The target is a DUF3024 domain-containing protein from Morganella. Its binding site runs along a lysine-rich strand, with a hydrophobic loop at one end and a more polar turn near the other. All structures here are computed, and every effect on binding comes from a calculation rather than an experiment.

Target sequence: MTLKNMGIANITQCIESFMEKRRPPEYTDDESDLMYNINGWNILISEFKHLPWFLGKIKKDVVKITYDSRHKHWNLYYQAEKRWIPHPDSPATTFPDAINIIEDDINGLFFDKWHTP

The starting minibinder, 93 residues long: QYYDGKISKVRVIAEKVDDYSVNVNITLYFENGKIKTYDPLIPLDSFDMNYEIIFDFYLSEDTDYALEIEIKIKEGEISAEAYLDGKEIKLYQ

Modelled complex:
Amino acid sequence: MTLKNMGIANITQCIESFMEKRRPPEYTDDESDLMYNINGWNILISEFKHLPWFLGKIKKDVVKITYDSRHKHWNLYYQAEKRWIPHPDSPATTFPDAINIIEDDINGLFFDKWHTP
Amino acid sequence: QYYDGKISKVRVIAEKVDDYSVNVNITLYFENGKIKTYDPLIPLDSFDMNYEIIFDFYLSEDTDYALEIEIKIKEGEISAEAYLDGKEIKLYQ
Repeated sequence: MTLKNMGIANITQCIESFMEKRRPPEYTDDESDLMYNINGWNILISEFKHLPWFLGKIKKDVVKITYDSRHKHWNLYYQAEKRWIPHPDSPATTFPDAINIIEDDINGLFFDKWHTP
Repeated sequence: QYYDGKISKVRVIAEKVDDYSVNVNITLYFENGKIKTYDPLIPLDSFDMNYEIIFDFYLSEDTDYALEIEIKIKEGEISAEAYLDGKEIKLYQ
């Protein structure tokens, strides 16, 4: 099943619902927000922060999701060691299951890696 | 933030300070001879991840005339690009 065949609107709704749950309140300046990009067979989720003292922003790529149409499952990757590494709970059978793995983040491999000086 | 004037030259130096930070030195040269310098230290989780750092400088209050500077950290390598009014410009180092 390709992203076109699954209906991109359904996938988008699932991602946006997840991101809304995780979006920080506006009154906490230090929290990251989330954004995503869908490019062909790949979905990229990123954290971003505004840099208010300089009017800049920084974006960190944290999750890659790919659909394997041959095996009909979703592969999940996190970043470490300058590359994308398969997540231990990957693959997921359904896209909602993939999102649940990302949301749960039980090993802290996707999020909460910002180094605060 | 608005900076009144035409840009003649932009210099960007982005350097790894340690595994947890990058220094970005930005110097804006204006055609009227004014110079503005910024030297932020950008915190990272680690230099092992991919990042995009974006700075926007608005050069007039009433226009879309803006300078955008992008710093990319990808696979441990730092690169920089700049766009003035959407058109890529030369960066000096």

The binder's fifth strand pairs with the target strand, using backbone hydrogen bonds from E52 and I54 to target K59 and K57. I'll mark target residues as such throughout. All others belong to the binder, and each variant is compared with the working design, meaning the best so far.

The first variant is L44->M with D45->T. In this loop, L44 grazes target I58 and H115, while D45 forms a salt bridge with target K60 and hydrogen bonds to the backbone of target W114 and H115. With these mutations, the prediction is that the binder may well bind less avidly. No reliable pose emerges. Threonine cannot keep the salt bridge, though either mutation could be responsible.

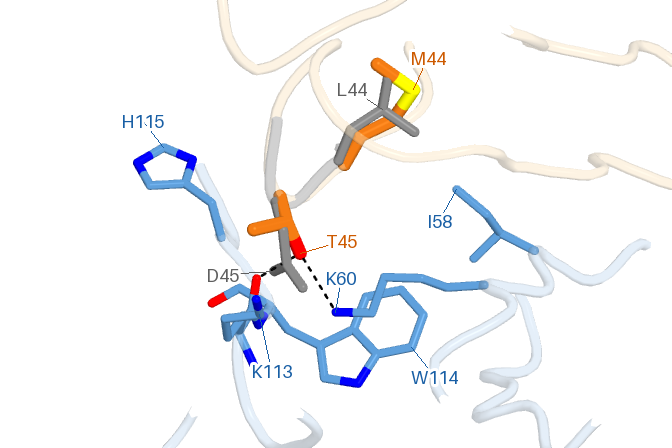
D45->T and L44->M near target I58, K60, W114 and H115, with old side chains gray, new ones orange and target residues blue. In every panel, a dashed line is a polar contact in that particular model; the description keeps to bonds found in a majority of the models.

Next come I42->V and N50->D. I42, on the fourth strand, brushes target L51 and I58. Loop residue N50 pairs backbones with target D61 and hydrogen bonds to target Q79. So here's the deal with this variant: it is predicted to bind better, and becomes the working design. V42 now rests against target L51, and F55 picks up target G56. D50 keeps its backbone pairing despite the like charge of target D61. Closer packing may outweigh that repulsion.

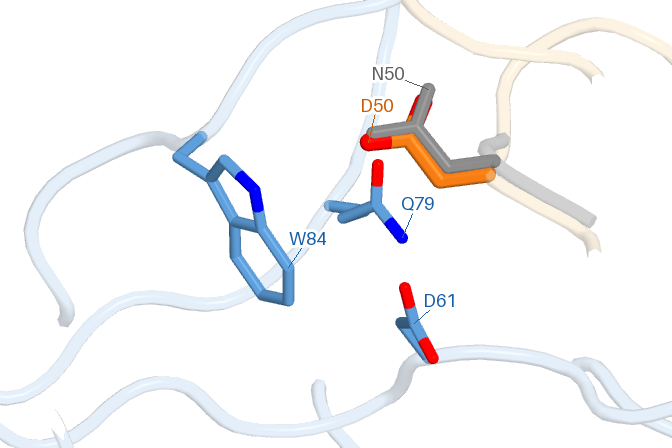
N50->D beside target D61, Q79 and W84.

Y51->W, I53->V and F55->V alter one face of the fifth strand. Y51 lies against target I58 and K60, I53 against target I58, and F55 against target F54 and G56. Introducing them sharply decreases predicted affinity. W51 keeps its partners, but both valines make less contact and D50 loses its backbone bond to target D61. Redistributing bulk probably spoils the fit between the strands.

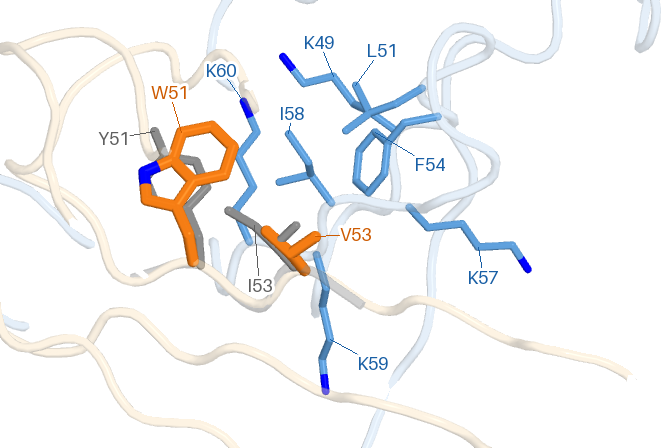
Y51->W and I53->V along target K57, I58, K59 and K60.

Now take P40->L, D48->Y and E52->M. In the loops, P40 touches target F54, while D48 sits against target A80 and E81 and pairs backbones with target K82. E52 has a salt bridge to target K59. This variant, modelled against the target, shows a large loss in affinity. Its placement is uncertain, but removing acids beside so many lysines is a plausible cost.

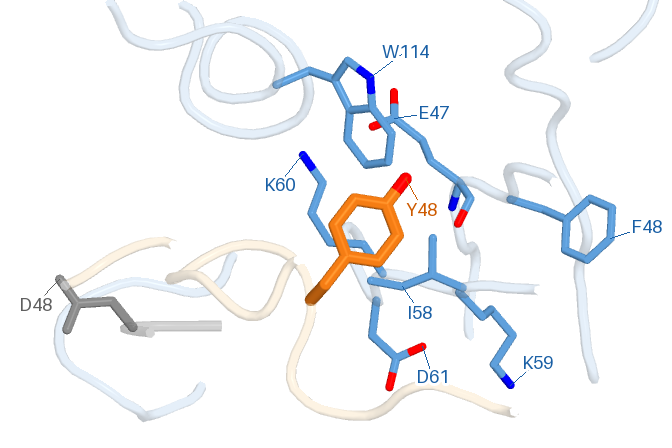
D48->Y overlaid on the working design's pose, with target K59, K60, D61 and W114.

I53->E changes just the strand residue resting on target I58. With it in place, the binder is predicted to fall far short of the working design, and has no dependable pose. The likely trouble is a charge, which prefers water, placed against a hydrocarbon side chain.

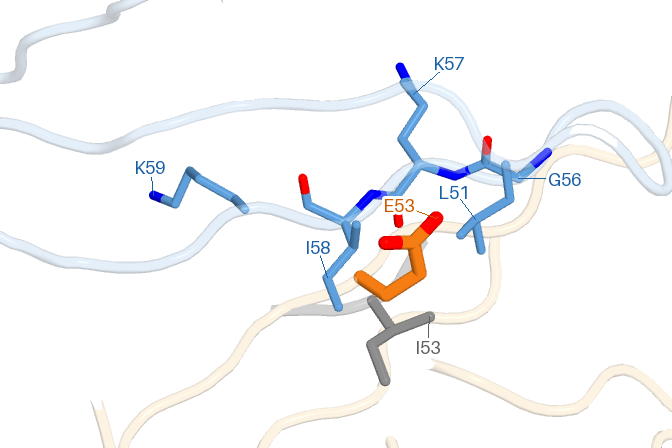
I53->E overlaid on the working design's pose, near target K57, I58 and K59.

Y51->Q with F55->V replaces the ring against target I58 and K60 and the ring against target F54 and G56. With both in place, computed binding falls steeply. The complex is too uncertain to read, though lost aromatic packing is a reasonable guess.

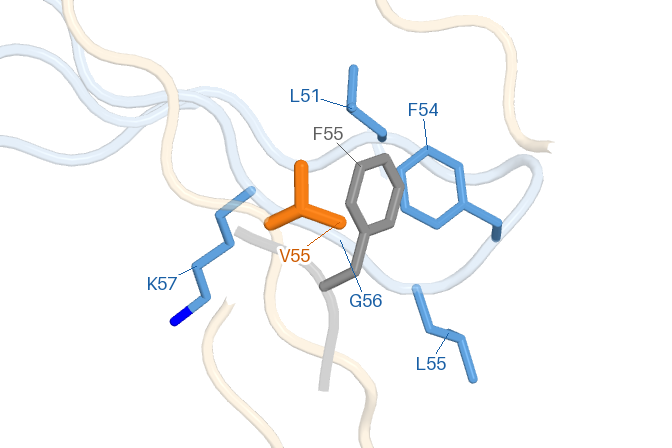
F55->V near target L51, F54 and G56.

D56->N neutralizes a fifth-strand residue that has a salt bridge to target K57 and a backbone bond to target L55. The model says the binder may well bind more avidly, so this becomes the working design. The salt bridge goes, and the backbone bond moves to target F54. That shift may seat the strand better against the hydrophobic loop, where F55 now also reaches target L51 and W53.

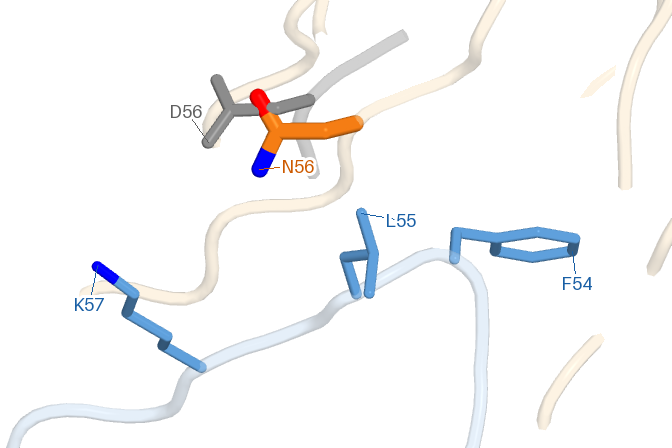
D56->N beside target F54, L55 and K57.

D50->E, E52->W and F55->R come together. D50 contacts target D61 and Q79, E52 pairs with target K59, and F55 nestles among target L51, W53, F54 and G56. Here's the deal: predicted binding is much worse, with no trustworthy pose. Arginine seems ill suited to that greasy patch, and the salt bridge from E52 is removed too.

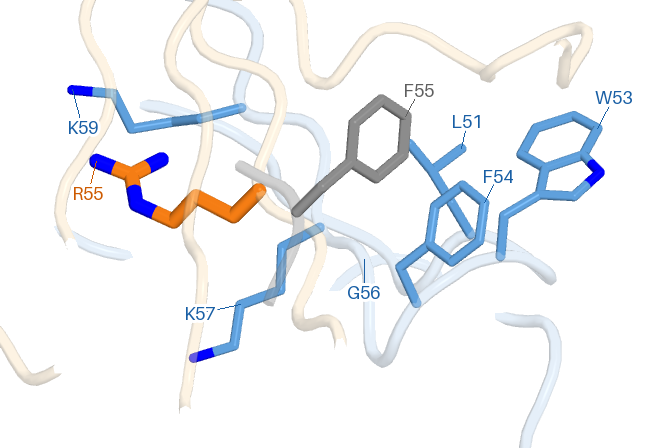
F55->R overlaid on the working design's pose, among target L51, W53, F54 and G56.

P40->V swaps the loop proline lying against target W53 and F54. Introducing it decreases predicted affinity. V40 retains only target W53, F55 loses target W53 and G56, and N56 loses its bond to target F54. Proline's rigid ring probably helps hold the two loops together.

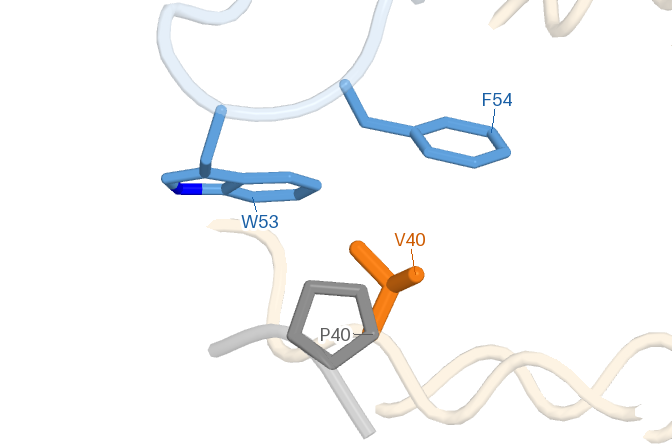
P40->V beside target W53 and F54.

E52->H and N56->Y change the salt bridge partner of target K59 and the backbone partner of target F54. The computed verdict is a loss in affinity. H52 keeps the backbone pairing but not the salt bridge, while Y56 moves its backbone bond to target L55 and leans on that residue. Either change could account for the loss.

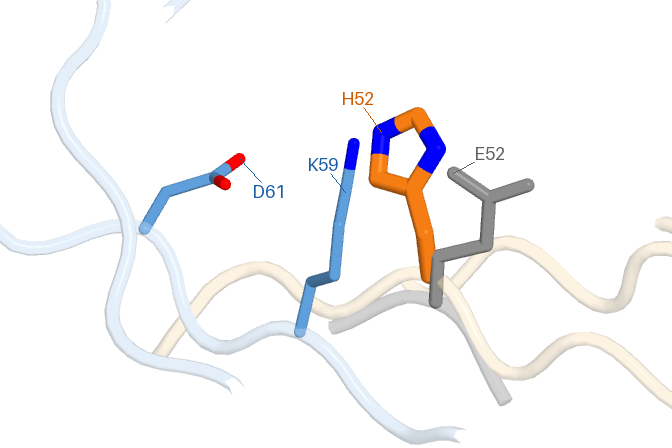
E52->H near target K59 and D61.

Consider L41->I, M49->Q and F55->I. L41, on the fourth strand, skims target W53. Loop residue M49 contacts target K60, V62, Q79 and K113, and F55 sits in the target's hydrophobic loop. In the model, this binder badly underperforms the working design. Q49 keeps target K60 and Q79, I55 keeps only target F54, and the backbone bond from N56 slips to target L55. Poorer hydrophobic fit at both ends of the strand may be the cause.

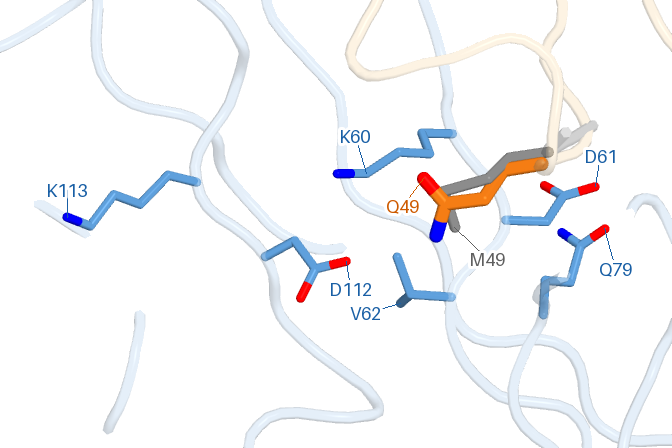
M49->Q among target K60, V62, Q79 and K113.

Another combination is M49->F, I54->V and E75->Q. M49 has the contacts just described, I54 pairs backbones with target K57, and loop residue E75 only brushes target K82. With these in place, predicted binding rises, and all three enter the working design. F49 lies against target K60 and Q79, V54 and Q75 keep the old contacts, and D48 gains a hydrogen bond to the backbone of target E81. A ring may suit lysine's hydrocarbon stem, but this variant cannot assign the credit.

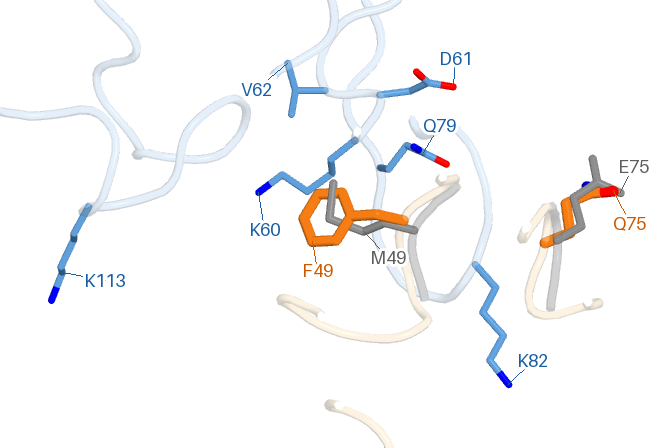
M49->F and E75->Q with target K60, Q79 and K82.

F49->L, Y51->Q and E52->G affect, in order, contacts with target K60 and Q79, target I58 and K60, and target K59. The binder is expected to bind far less avidly, and its position becomes unclear. Smaller side chains offer less packing, and glycine probably loosens the strand.

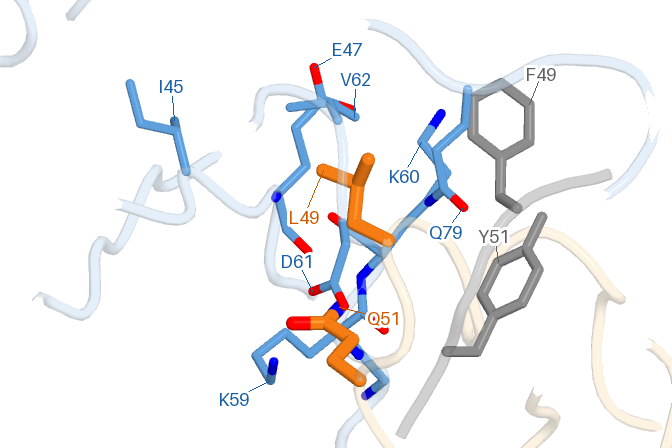
F49->L and Y51->Q overlaid on the working design's pose, near target I58, K60 and Q79.

F55->V now appears alone, replacing the ring among target L51, W53, F54 and G56. The deal here is worse predicted binding. Valine reaches only target F54, N56 loses its backbone bond to that residue, and E52 stops packing against target K59. A short, branched side chain here seems to unsettle its neighbors.

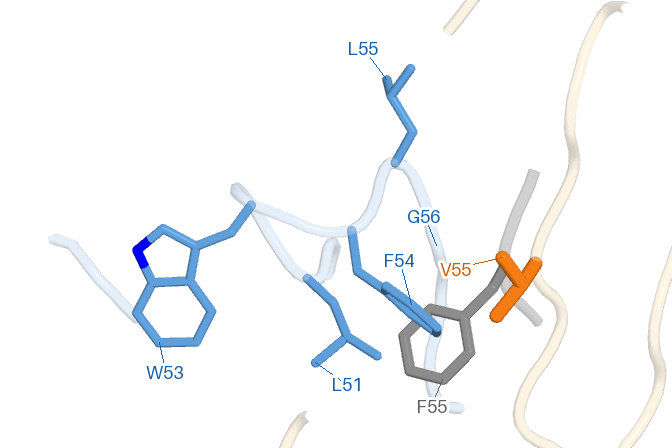
F55->V among target L51, W53, F54 and G56.

Q75->E restores the acid at a position in glancing contact with target K82. Introducing it leaves predicted affinity about unchanged, so the working design keeps Q75. The contact stays marginal, and D45 comes near the like charge of target D112. This suggests that the earlier gain comes from M49->F, I54->V or both.

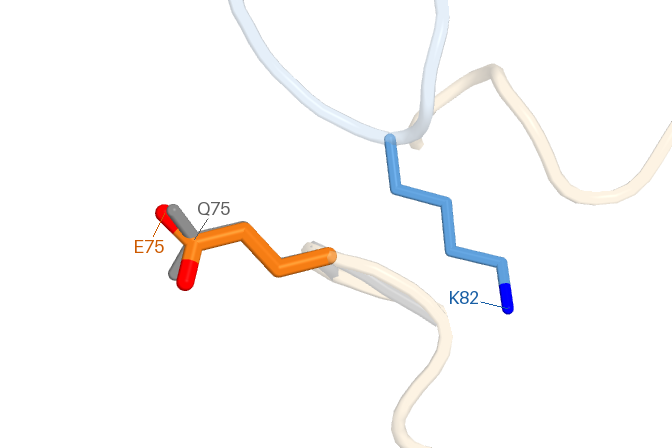
Q75->E beside target K82.

Then there are D48->H, Y51->A and F57->L. D48 hydrogen bonds to the backbone of target E81 and K82, Y51 covers target I58 and K60, and F57 touches target F54. The calculation returns a large loss in affinity and no convincing pose. Weakening the middle and both ends of the interface at once is probably too much.

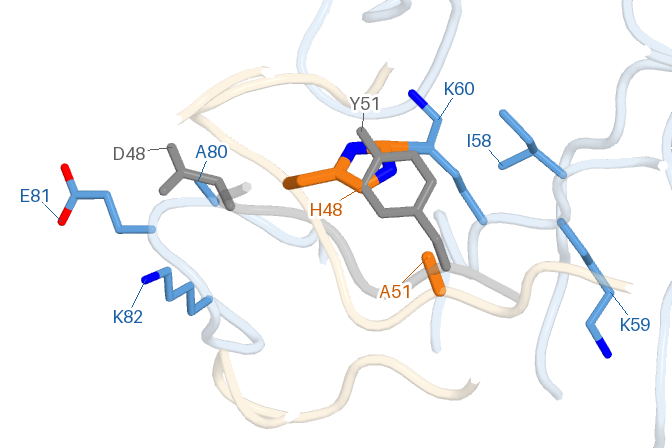
D48->H and Y51->A with target I58, K60, E81 and K82.

D48->E, F55->M and F57->P change that same aspartate and two rings touching target F54. With them in place, predicted binding trails the working design by a long way, and the geometry is unresolved. Proline is one suspect, since it lacks the backbone NH used in strand pairing, but its effect is not isolated.

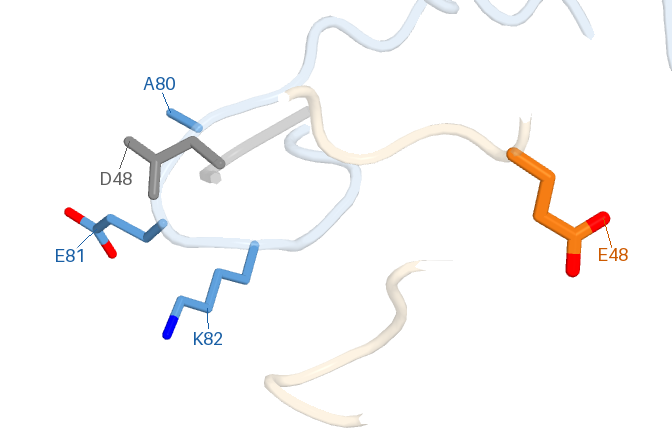
D48->E overlaid on the working design's pose, beside target A80, E81 and K82.

F55->L puts leucine where the ring meets target L51, W53, F54 and G56. Computed binding stays about level, and the working design keeps F55. The leucine contacts only target F54, while V42 gains target W53. Valine at 55 has the same direct partner, so that contact doesn't explain the difference. Leucine's extra length may preserve the surrounding fit.

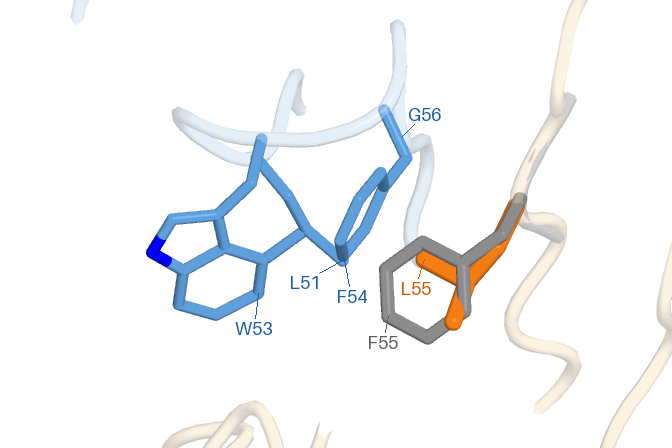
F55->L among target L51, W53, F54 and G56.

The best design overall carries I42->V, M49->F, N50->D, I54->V, D56->N and E75->Q. It is predicted to bind far better than the start, with a confidently modelled interface.

Its sequence: QYYDGKISKVRVIAEKVDDYSVNVNITLYFENGKIKTYDPLVPLDSFDFDYEIVFNFYLSEDTDYALEIEIKIKQGEISAEAYLDGKEIKLYQ

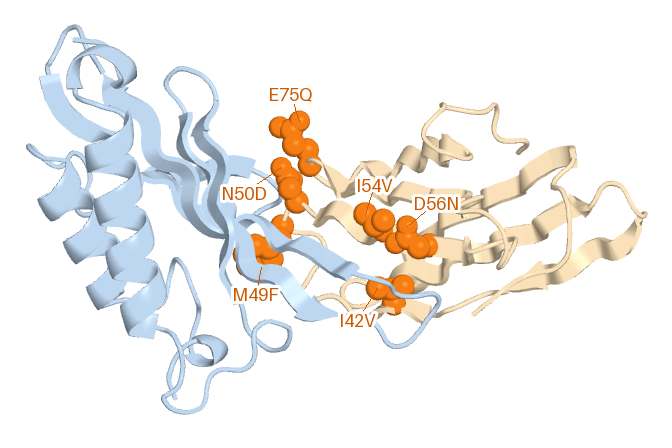
The final complex, with the target pale blue, the binder pale orange and side chains that differ from the start as orange spheres.

For this target, the predictions favor backbone pairing from binder positions 50, 52, 54 and 56 to target D61, K59, K57 and F54. Asparagine beats aspartate at 56, even at the price of a salt bridge. Between those positions they favor hydrophobic packing: tyrosine at 51 and isoleucine at 53 over target I58, and phenylalanine or leucine at 55 against the target's hydrophobic loop, supported by proline at 40.

Evidence from combined mutations also points to valine at 42, phenylalanine at 49 and acids at 45, 48, 50 and 52, while position 75 seems to matter little. The clearest things to avoid are glutamate at 53 and valine at 40 or 55. Every variant replacing Y51 is also predicted to bind much worse, as are those putting glycine or proline in the pairing strand, though always alongside other mutations.